Mutating an antibody Fv against Acidiferrobacter acylphosphatase

A phenylalanine on a loop, just beyond a helix crowded with charged side chains, was the most distinctive residue of this site on the Acidiferrobacter acylphosphatase. The binder was an antibody Fv, with residues numbered sequentially along each chain. All structures and binding changes given here were predicted by computation, not observed.

Target sequence: MGLREEAMGCVRLTVTGTVQGVGFRAYVRDEARRLFITGWVRNRANGSVEVLACGPETALEALTERIAKGPAGAQVMGLEREMADEGRVPESFLVRYDEI

Starting heavy (VH) and light (VL) sequences: VH: DVQLQESGPSLVKPSQTLSLTCSVTGDSIGNDQWSWIRKFPGNRLEYMGFVASDGSTDYNPSLKSRISITRDTSKNQYYLDLNSVTTEDTATYYCANGSLQYWGQGTLVTVSA VL: DIVLTQSPATLSVTPGNSVSLSCRASQSVLKFLHWYQQKSHESPRLLIKYASIRNSGIPSRFSGSGSGTDFTLSINSVETEDFGMYFCQQLYEDLITFGGGTKLEIK

Predicted starting complex, target first:
Amino acid sequence: MGLREEAMGCVRLTVTGTVQGVGFRAYVRDEARRLFITGWVRNRANGSVEVLACGPETALEALTERIAKGPAGAQVMGLEREMADEGRVPESFLVRYDEI
Amino acid sequence: DVQLQESGPSLVKPSQTLSLTCSVTGDSIGNDQWSWIRKFPGNRLEYMGFVASDGSTDYNPSLKSRISITRDTSKNQYYLDLNSVTTEDTATYYCANGSLQYWGQGTLVTVSA
Amino acid sequence: DIVLTQSPATLSVTPGNSVSLSCRASQSVLKFLHWYQQKSHESPRLLIKYASIRNSGIPSRFSGSGSGTDFTLSINSVETEDFGMYFCQQLYEDLITFGGGTKLEIK
């Protein structure tokens, strides 16, 4: 029997506040890539930012804390985290430009 | 795949500026953070700092008065400038991406009169 | 700054035997610890992420364990290509720091 491994999974984050037009998506991509997290980030029509993040649980917790802090110029007013059941785990982390 | 290659002089005189270039292929430097790390004689590694995808920087506090990391997205290159070097800055210098998964081959820089 | 202390500084081993390398942090880094191998004339190679997750392409004879302050890299049945330097790295604090390294050499 081996040692306990770090759990892997996916979460979906919804970020509200002054988070669009302030470099938030690039900030999230940089932090996610640094943490070996795959997924995507996109703007939503309601002014929020949506993140899908897949990786080790320790990394996902760290990314959540970084997102709550945000880049200079952003003001995070709310952050909602949900478990995501991703059928195919993304291979990289991308900024998405599709509207919803 | 992402590849990184350091270039620059191998010999720098004390009090001068050490200037290095990292050329990146396989990804745009606008898509990640990009780091400089150095390894001293005796195998001690020191993280020097990074430039983020938005051009902002974060530096090791021990170097903050002397270091500058910049980039040129049109050339897909980023740069290290280390001012006022002494012989204690003799090291092998590496460029690497933000996660430190992809490293250049390293370039030895000797600081000597 | 978080200081990472690696021991032993040098470890001599006959190929085929197993070894363990230690990394101790001056304060808890949770599981924010990576392991690297650096062979002569090569750049560092990422082996283990987050204390225990093998990086893609890393042989199963490499494994990592620990959390908090005490971490171990294990190499089962050392092969001749495994000789070189091994470094631990923490990313818990904003400033990344590395351990002083363990040199793995042939006995």

In the starting model, target Phe36 lay among heavy Ser99 and Gln101 and light His34, Leu46, Lys49 and Tyr50. The heavy CDR loops ran along the target helix bearing Arg29, Asp30, Arg33 and Arg34, while the light chain covered target Pro56, Thr58, Ala59 and Ala62 and reached Arg66. Each step was built on, and compared with, the best design so far, called the parent sequence.

Step 1 was heavy Asp32→Val, at a CDR-H1 residue that rested against target Arg33. Predicted binding deteriorated sharply versus the parent sequence. The variant had no reliable pose. Valine is branched and nonpolar, and probably made a poor substitute for a carboxylate beside an arginine.

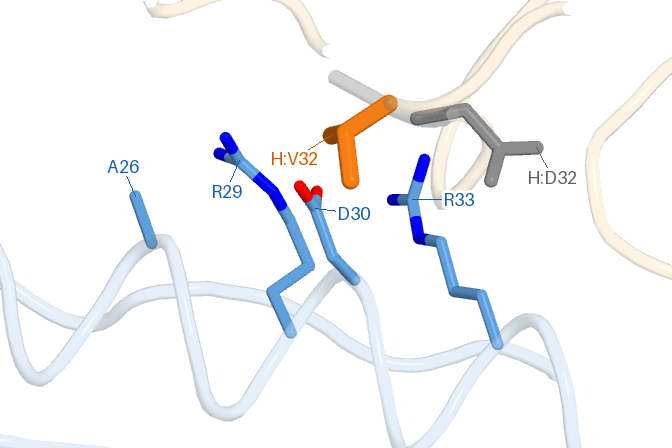
Heavy Asp32→Val laid onto the parent pose near target Arg29, Asp30 and Arg33, with the old side chain gray, the new one orange and target residues blue. Throughout, dashed lines are the polar contacts of just the one model drawn; only those that persist from model to model count as bonds in the text.

Step 2, heavy Ser99→Glu, changed a CDR-H3 serine that touched target Arg34 and Phe36. Against the target, it made for a much worse binder in the model. No convincing complex emerged. Although an arginine was nearby, a longer, charged side chain may have been hard to bury beside the phenyl ring.

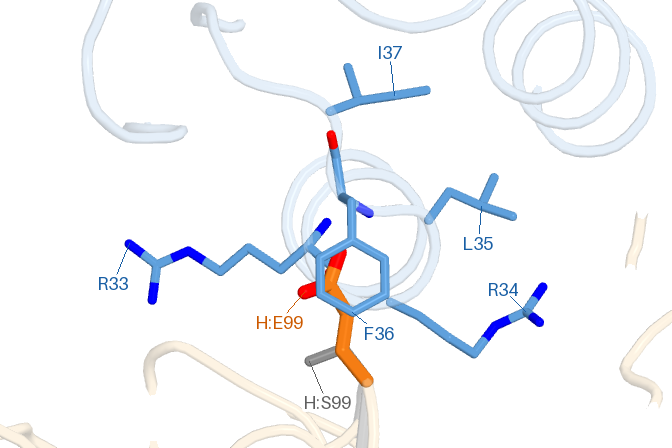
Heavy Ser99→Glu laid onto the parent pose, with target Arg33, Arg34 and Phe36.

Step 3 combined heavy Asp27→Asn + Ser53→Arg + Gly98→Phe. Asp27 formed a salt bridge with target Arg33, Ser53 hydrogen-bonded to target Asp30, and Gly98 only grazed target Arg34. Introduced into the binder, the trio gave a predicted affinity that was severely compromised. The binder could not be placed with confidence. A lost charge and added bulk were both plausible causes, and could not be separated.

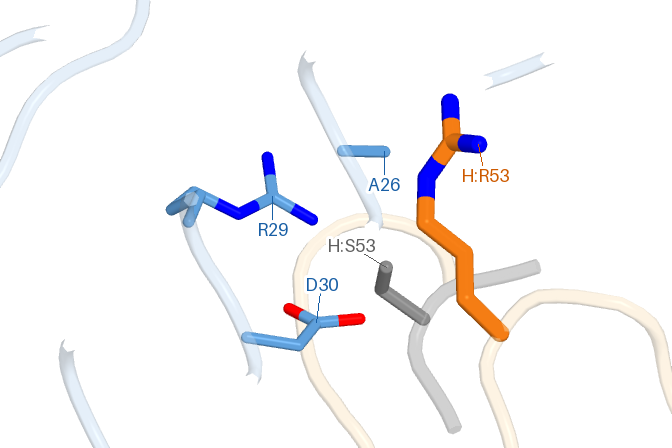
Heavy Ser53→Arg with target Ala26, Arg29 and Asp30.

Step 4 was heavy Asn31→Phe + heavy Ser53→Arg + light Ser52→Gly. Asn31 made hydrogen bonds to target Arg29 and Arg33, heavy Ser53 bonded to target Asp30, and light Ser52 brushed target Arg4, Glu5 and Glu6. Within the binder, these changes greatly decreased the computed affinity. The pose was again uncertain. Large side chains at the two heavy positions may have crowded the helix, though no mutation was isolated.

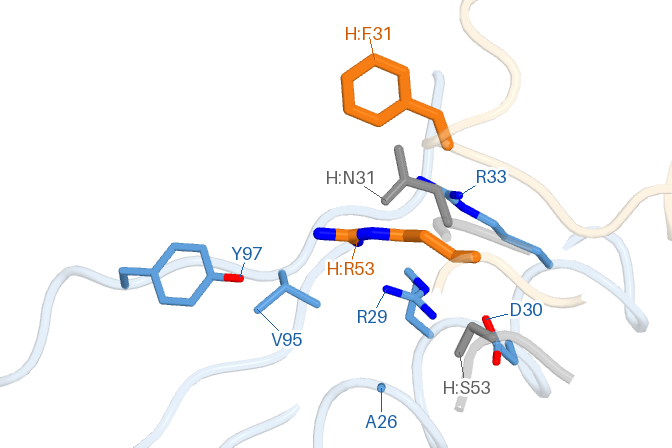
Heavy Asn31→Phe + Ser53→Arg with target Arg29, Asp30 and Arg33 among the residues drawn.

Step 5 tested heavy Ser53→Leu alone, replacing the CDR-H2 serine that held target Asp30 through backbone and side-chain hydrogen bonds. Computed against the parent sequence, the outcome was strongly negative for binding. No dependable pose was found. Leucine has no hydroxyl to offer a carboxylate and, like arginine, is much larger than serine, which suggested a tight, polar spot.

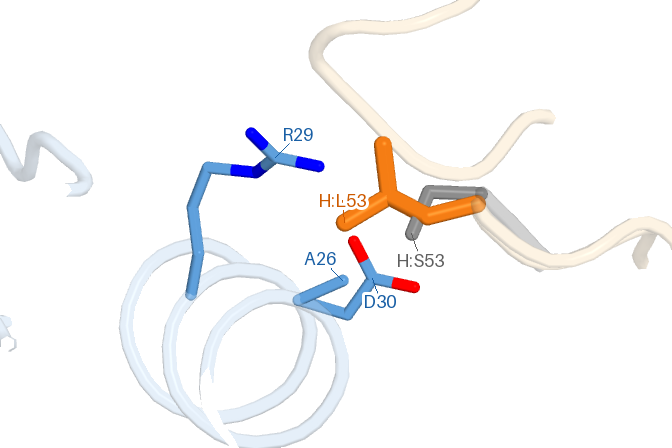
Heavy Ser53→Leu laid onto the parent pose, with target Ala26, Arg29 and Asp30.

Step 6 was heavy Gly98→Asp, at the CDR-H3 glycine in marginal contact with target Arg34. Modelled binding fell far below that of the parent sequence. The complex was left unresolved, and so faint an original contact explained little. The loop may have needed glycine's small size or backbone freedom, which would also fit the phenylalanine variant.

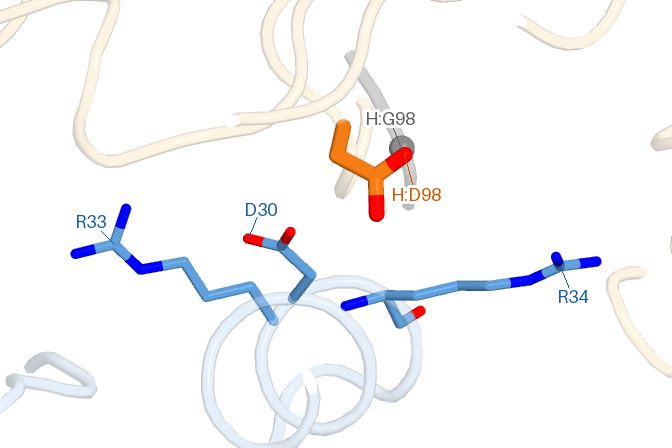
Heavy Gly98→Asp with target Asp30, Arg33 and Arg34.

Step 7, light Phe32→Leu, altered a CDR-L1 residue lying against target Thr58 and Ala62. It made for a better predicted binder and became the parent sequence. Leucine kept both contacts. Light Lys31 now leaned on target Thr58, which light Tyr50 no longer touched, and light Leu91 gained a backbone hydrogen bond to target Arg66. A smaller hydrophobic side chain probably let the light chain settle more comfortably against this helix.

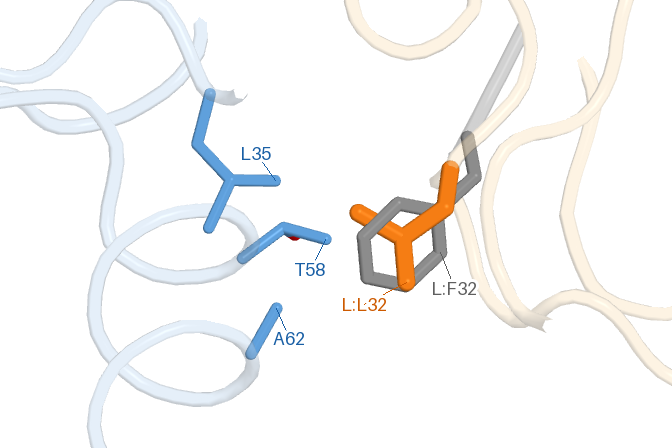
Light Phe32→Leu with target Leu35, Thr58 and Ala62.

Step 8 brought heavy Asn31→Trp + Ala52→His + Ser99→Gln. Asn31 bonded to target Arg29 and Arg33, Ala52 skimmed target Asp30, and Ser99 met target Arg34 and Phe36. Together they gave a badly compromised affinity in the prediction. There was no trustworthy pose to inspect. Every replacement was larger than the original, so crowding was a reasonable guess, without pointing to any one position.

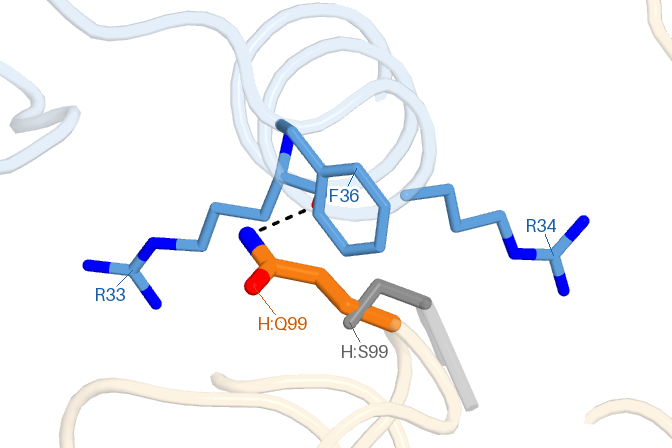
Heavy Ser99→Gln with target Arg33, Arg34 and Phe36.

Step 9 was heavy Asp32→His, returning to the aspartate beside target Arg33. The change steeply decreased the predicted affinity for the target. The binder adopted a different pose, in which His32 touched target Glu91. With both valine and histidine faring poorly, the small acidic side chain seemed to support the original arrangement, through its charge or by shaping CDR-H1.

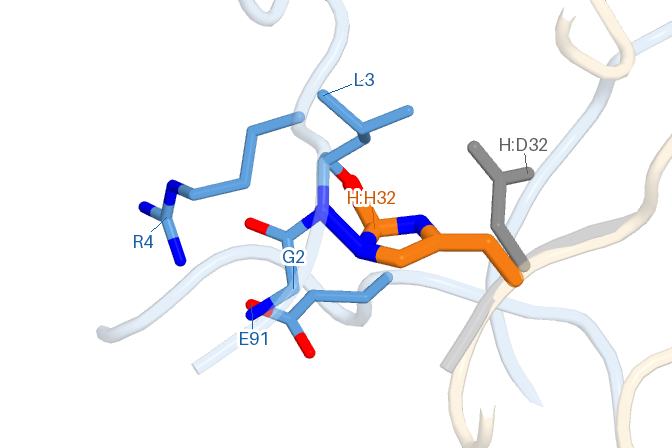
Heavy Asp32→His with the old binder laid onto the new pose, beside target Gly2, Leu3, Arg4 and Glu91.

Step 10 joined heavy Asn31→Ser + heavy Ser53→Ala + light Asp94→Thr. In the parent sequence, Asn31 bonded to target Arg29 and Arg33, Ser53 to target Arg29 and Asp30, and Asp94 made a backbone hydrogen bond with target Arg34. The computed outcome was heavily negative for binding. The backbone bonds survived, but the side-chain bonds to Arg29 and Asp30 disappeared, as did the salt bridge between heavy Asp27 and target Arg33. Backbone contacts alone were apparently insufficient, though the blame could not be apportioned.

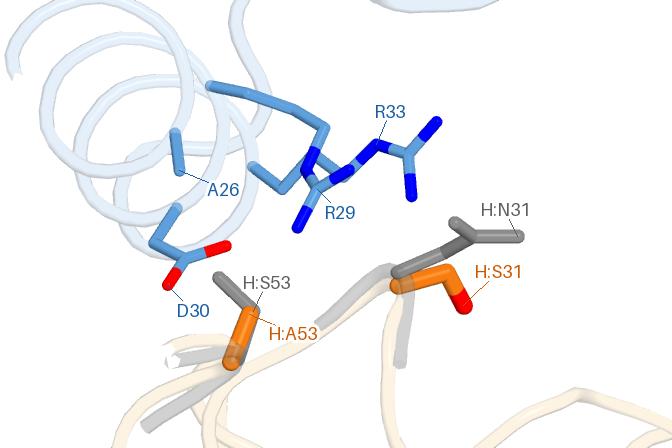
Heavy Asn31→Ser + Ser53→Ala with target Ala26, Arg29, Asp30 and Arg33.

Step 11 was light Leu91→Pro, at the CDR-L3 residue whose backbone bonded to target Arg66. Predicted binding held roughly steady, and the parent sequence was retained. Proline kept the bond, presumably because it relied on the backbone carbonyl. Light Tyr50 regained target Thr58, while light Lys31 lost a salt bridge with target Glu6.

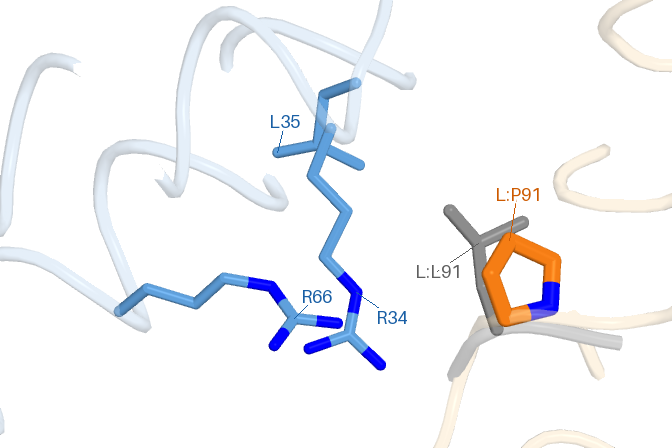
Light Leu91→Pro with target Arg34, Leu35 and Arg66.

Step 12, heavy Ala52→Ser, added a hydroxyl to a CDR-H2 residue at the fringe of target Asp30. The model made this a better binder, and it was carried forward. Serine still only skimmed Asp30, and the salt bridge from light Lys31 to target Glu6 was lost, so the contacts did not explain the gain. A small polar group may simply have suited the charged surroundings.

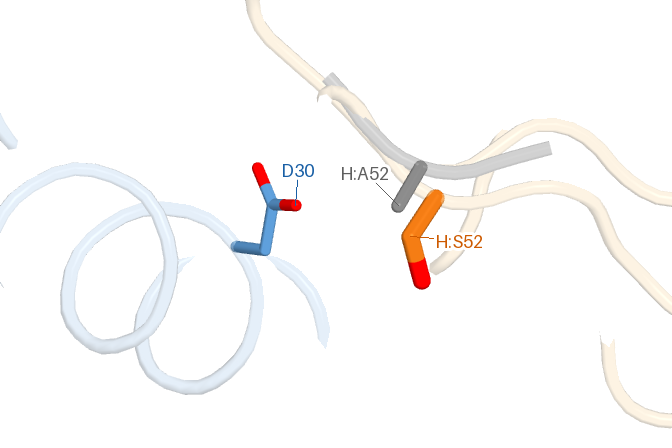
Heavy Ala52→Ser with target Asp30.

Step 13 was heavy Asn31→Asp + light Asp94→Glu + light Ile96→Tyr. Asn31 by then had just a backbone hydrogen bond with target Arg33, Asp94 had one with target Arg34, and Ile96 scarcely reached Arg34. Introduced together, they gave an improved predicted affinity and formed the new parent sequence. Heavy Asp31 made a salt bridge with target Arg29 and backbone bonds with Arg29 and Arg33. Light Glu94 kept the Arg34 bond and formed a salt bridge with target Arg66. Light Tyr96 lay against Arg34 and hydrogen-bonded to it, and heavy Phe50 also closed onto that arginine.

There were costs. Light Glu94 sat near the like charge of target Glu31, and heavy Asp32 near that of target Asp30. Hydrogen bonds were lost from heavy Gly30 and Ser53 to target Arg29, and from heavy Gln33 to target Glu31. Better pairing with the arginines probably outweighed these, but the credit belonged to the set as a whole.

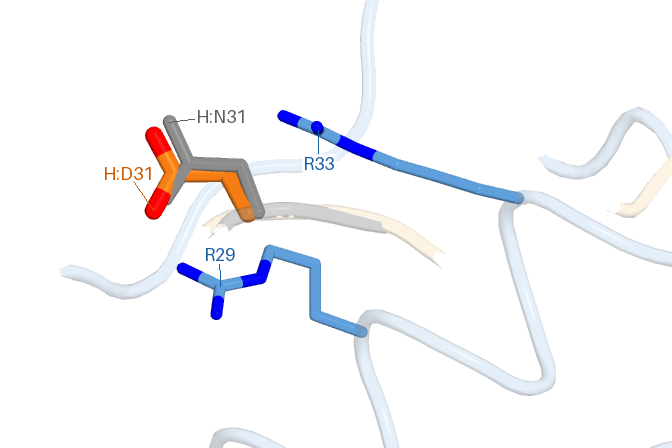
Heavy Asn31→Asp with target Arg29 and Arg33.

Step 14 was light Arg54→His, at a CDR-L2 position with no persistent target contact. The change left the computed affinity essentially unaltered and was not kept. Histidine made no stable contact either, as suited a position outside the interface, although heavy Gln33 picked up some packing against target Arg34.

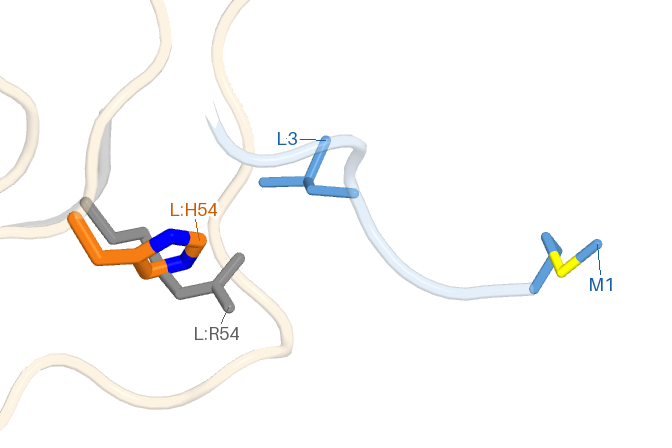
Light Arg54→His with target Met1 and Leu3.

Step 15 combined heavy Gln33→Glu + Gly98→Glu + Ser99→Asp. Gln33 rested on target Asp30 and hydrogen-bonded to target Arg34, Gly98 grazed Arg34, and Ser99 touched Arg34 and Phe36. Computed against the parent sequence, the outcome was deeply negative for binding. No credible pose remained. The clustered carboxylates may have repelled one another and target Asp30 and Glu31, and acids at heavy 98 and 99 had each already fared badly alone.

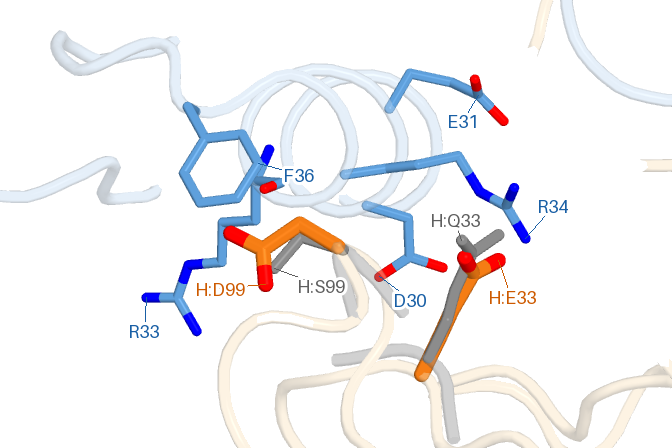
Heavy Gln33→Glu + Ser99→Asp laid onto the parent pose, with target Asp30, Glu31, Arg33, Arg34 and Phe36.

Step 16 was heavy Gln33→Tyr, at the same glutamine between target Asp30 and Arg34. Predicted binding deteriorated greatly versus the parent sequence. The model could not settle on a pose. A slim, neutral amide seemed to suit this gap between opposite charges, where a ring was probably too bulky and an acid would face Asp30.

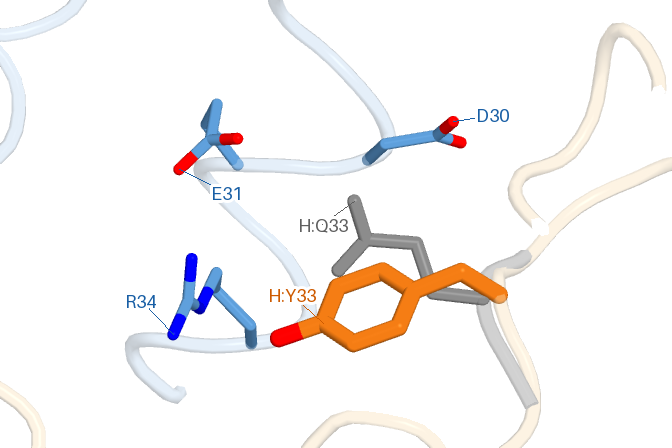
Heavy Gln33→Tyr with target Asp30, Glu31 and Arg34.

The best design overall came from step 13 and carried heavy Asn31→Asp + Ala52→Ser and light Phe32→Leu + Asp94→Glu + Ile96→Tyr. It was predicted to bind far better than the start, with a confidently modelled interface.

Final sequences: VH: DVQLQESGPSLVKPSQTLSLTCSVTGDSIGDDQWSWIRKFPGNRLEYMGFVSSDGSTDYNPSLKSRISITRDTSKNQYYLDLNSVTTEDTATYYCANGSLQYWGQGTLVTVSA VL: DIVLTQSPATLSVTPGNSVSLSCRASQSVLKLLHWYQQKSHESPRLLIKYASIRNSGIPSRFSGSGSGTDFTLSINSVETEDFGMYFCQQLYEELYTFGGGTKLEIK

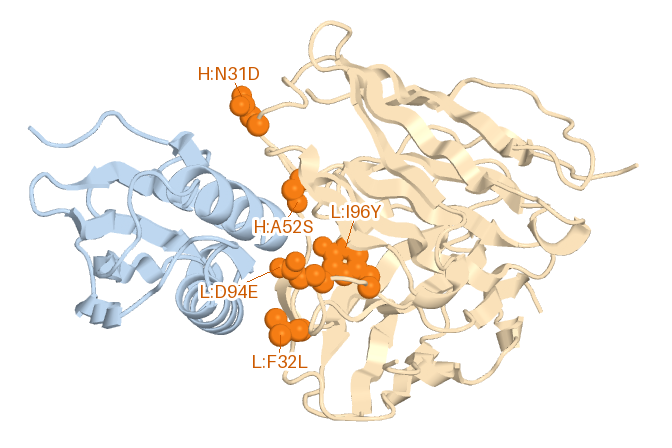
The final complex, with the target pale blue, the binder pale orange and side chains that differ from the start as orange spheres.

For this target, the predictions favored acids placed to meet particular arginines, heavy Asp31 at target Arg29 and light Glu94 at target Arg66, together with aromatic cover for target Arg34 from light Tyr96 and heavy Phe50. The new residues in that arrangement were only tested together. Around target Asp30, the models preferred small or slim polar side chains, heavy Ser52, Ser53 and Gln33, with heavy Asp32 retained despite its like charge. Target Phe36 stayed enclosed by heavy Ser99 and Gln101 and light Leu46 and Lys49. Light Tyr50 bonded to the backbone of target Leu35 and covered Pro56 and Ala59, while target Thr58 and Ala62 favored leucine over phenylalanine at light 32.

The predictions argued against bulky residues at heavy 31, 32, 33 and 53, against stripping side-chain hydrogen bonds from the target's charged helix, and against enlarging or charging heavy Gly98 and Ser99. Even on this arginine-rich surface, added negative charge was favored only where it found a partner and had room to sit.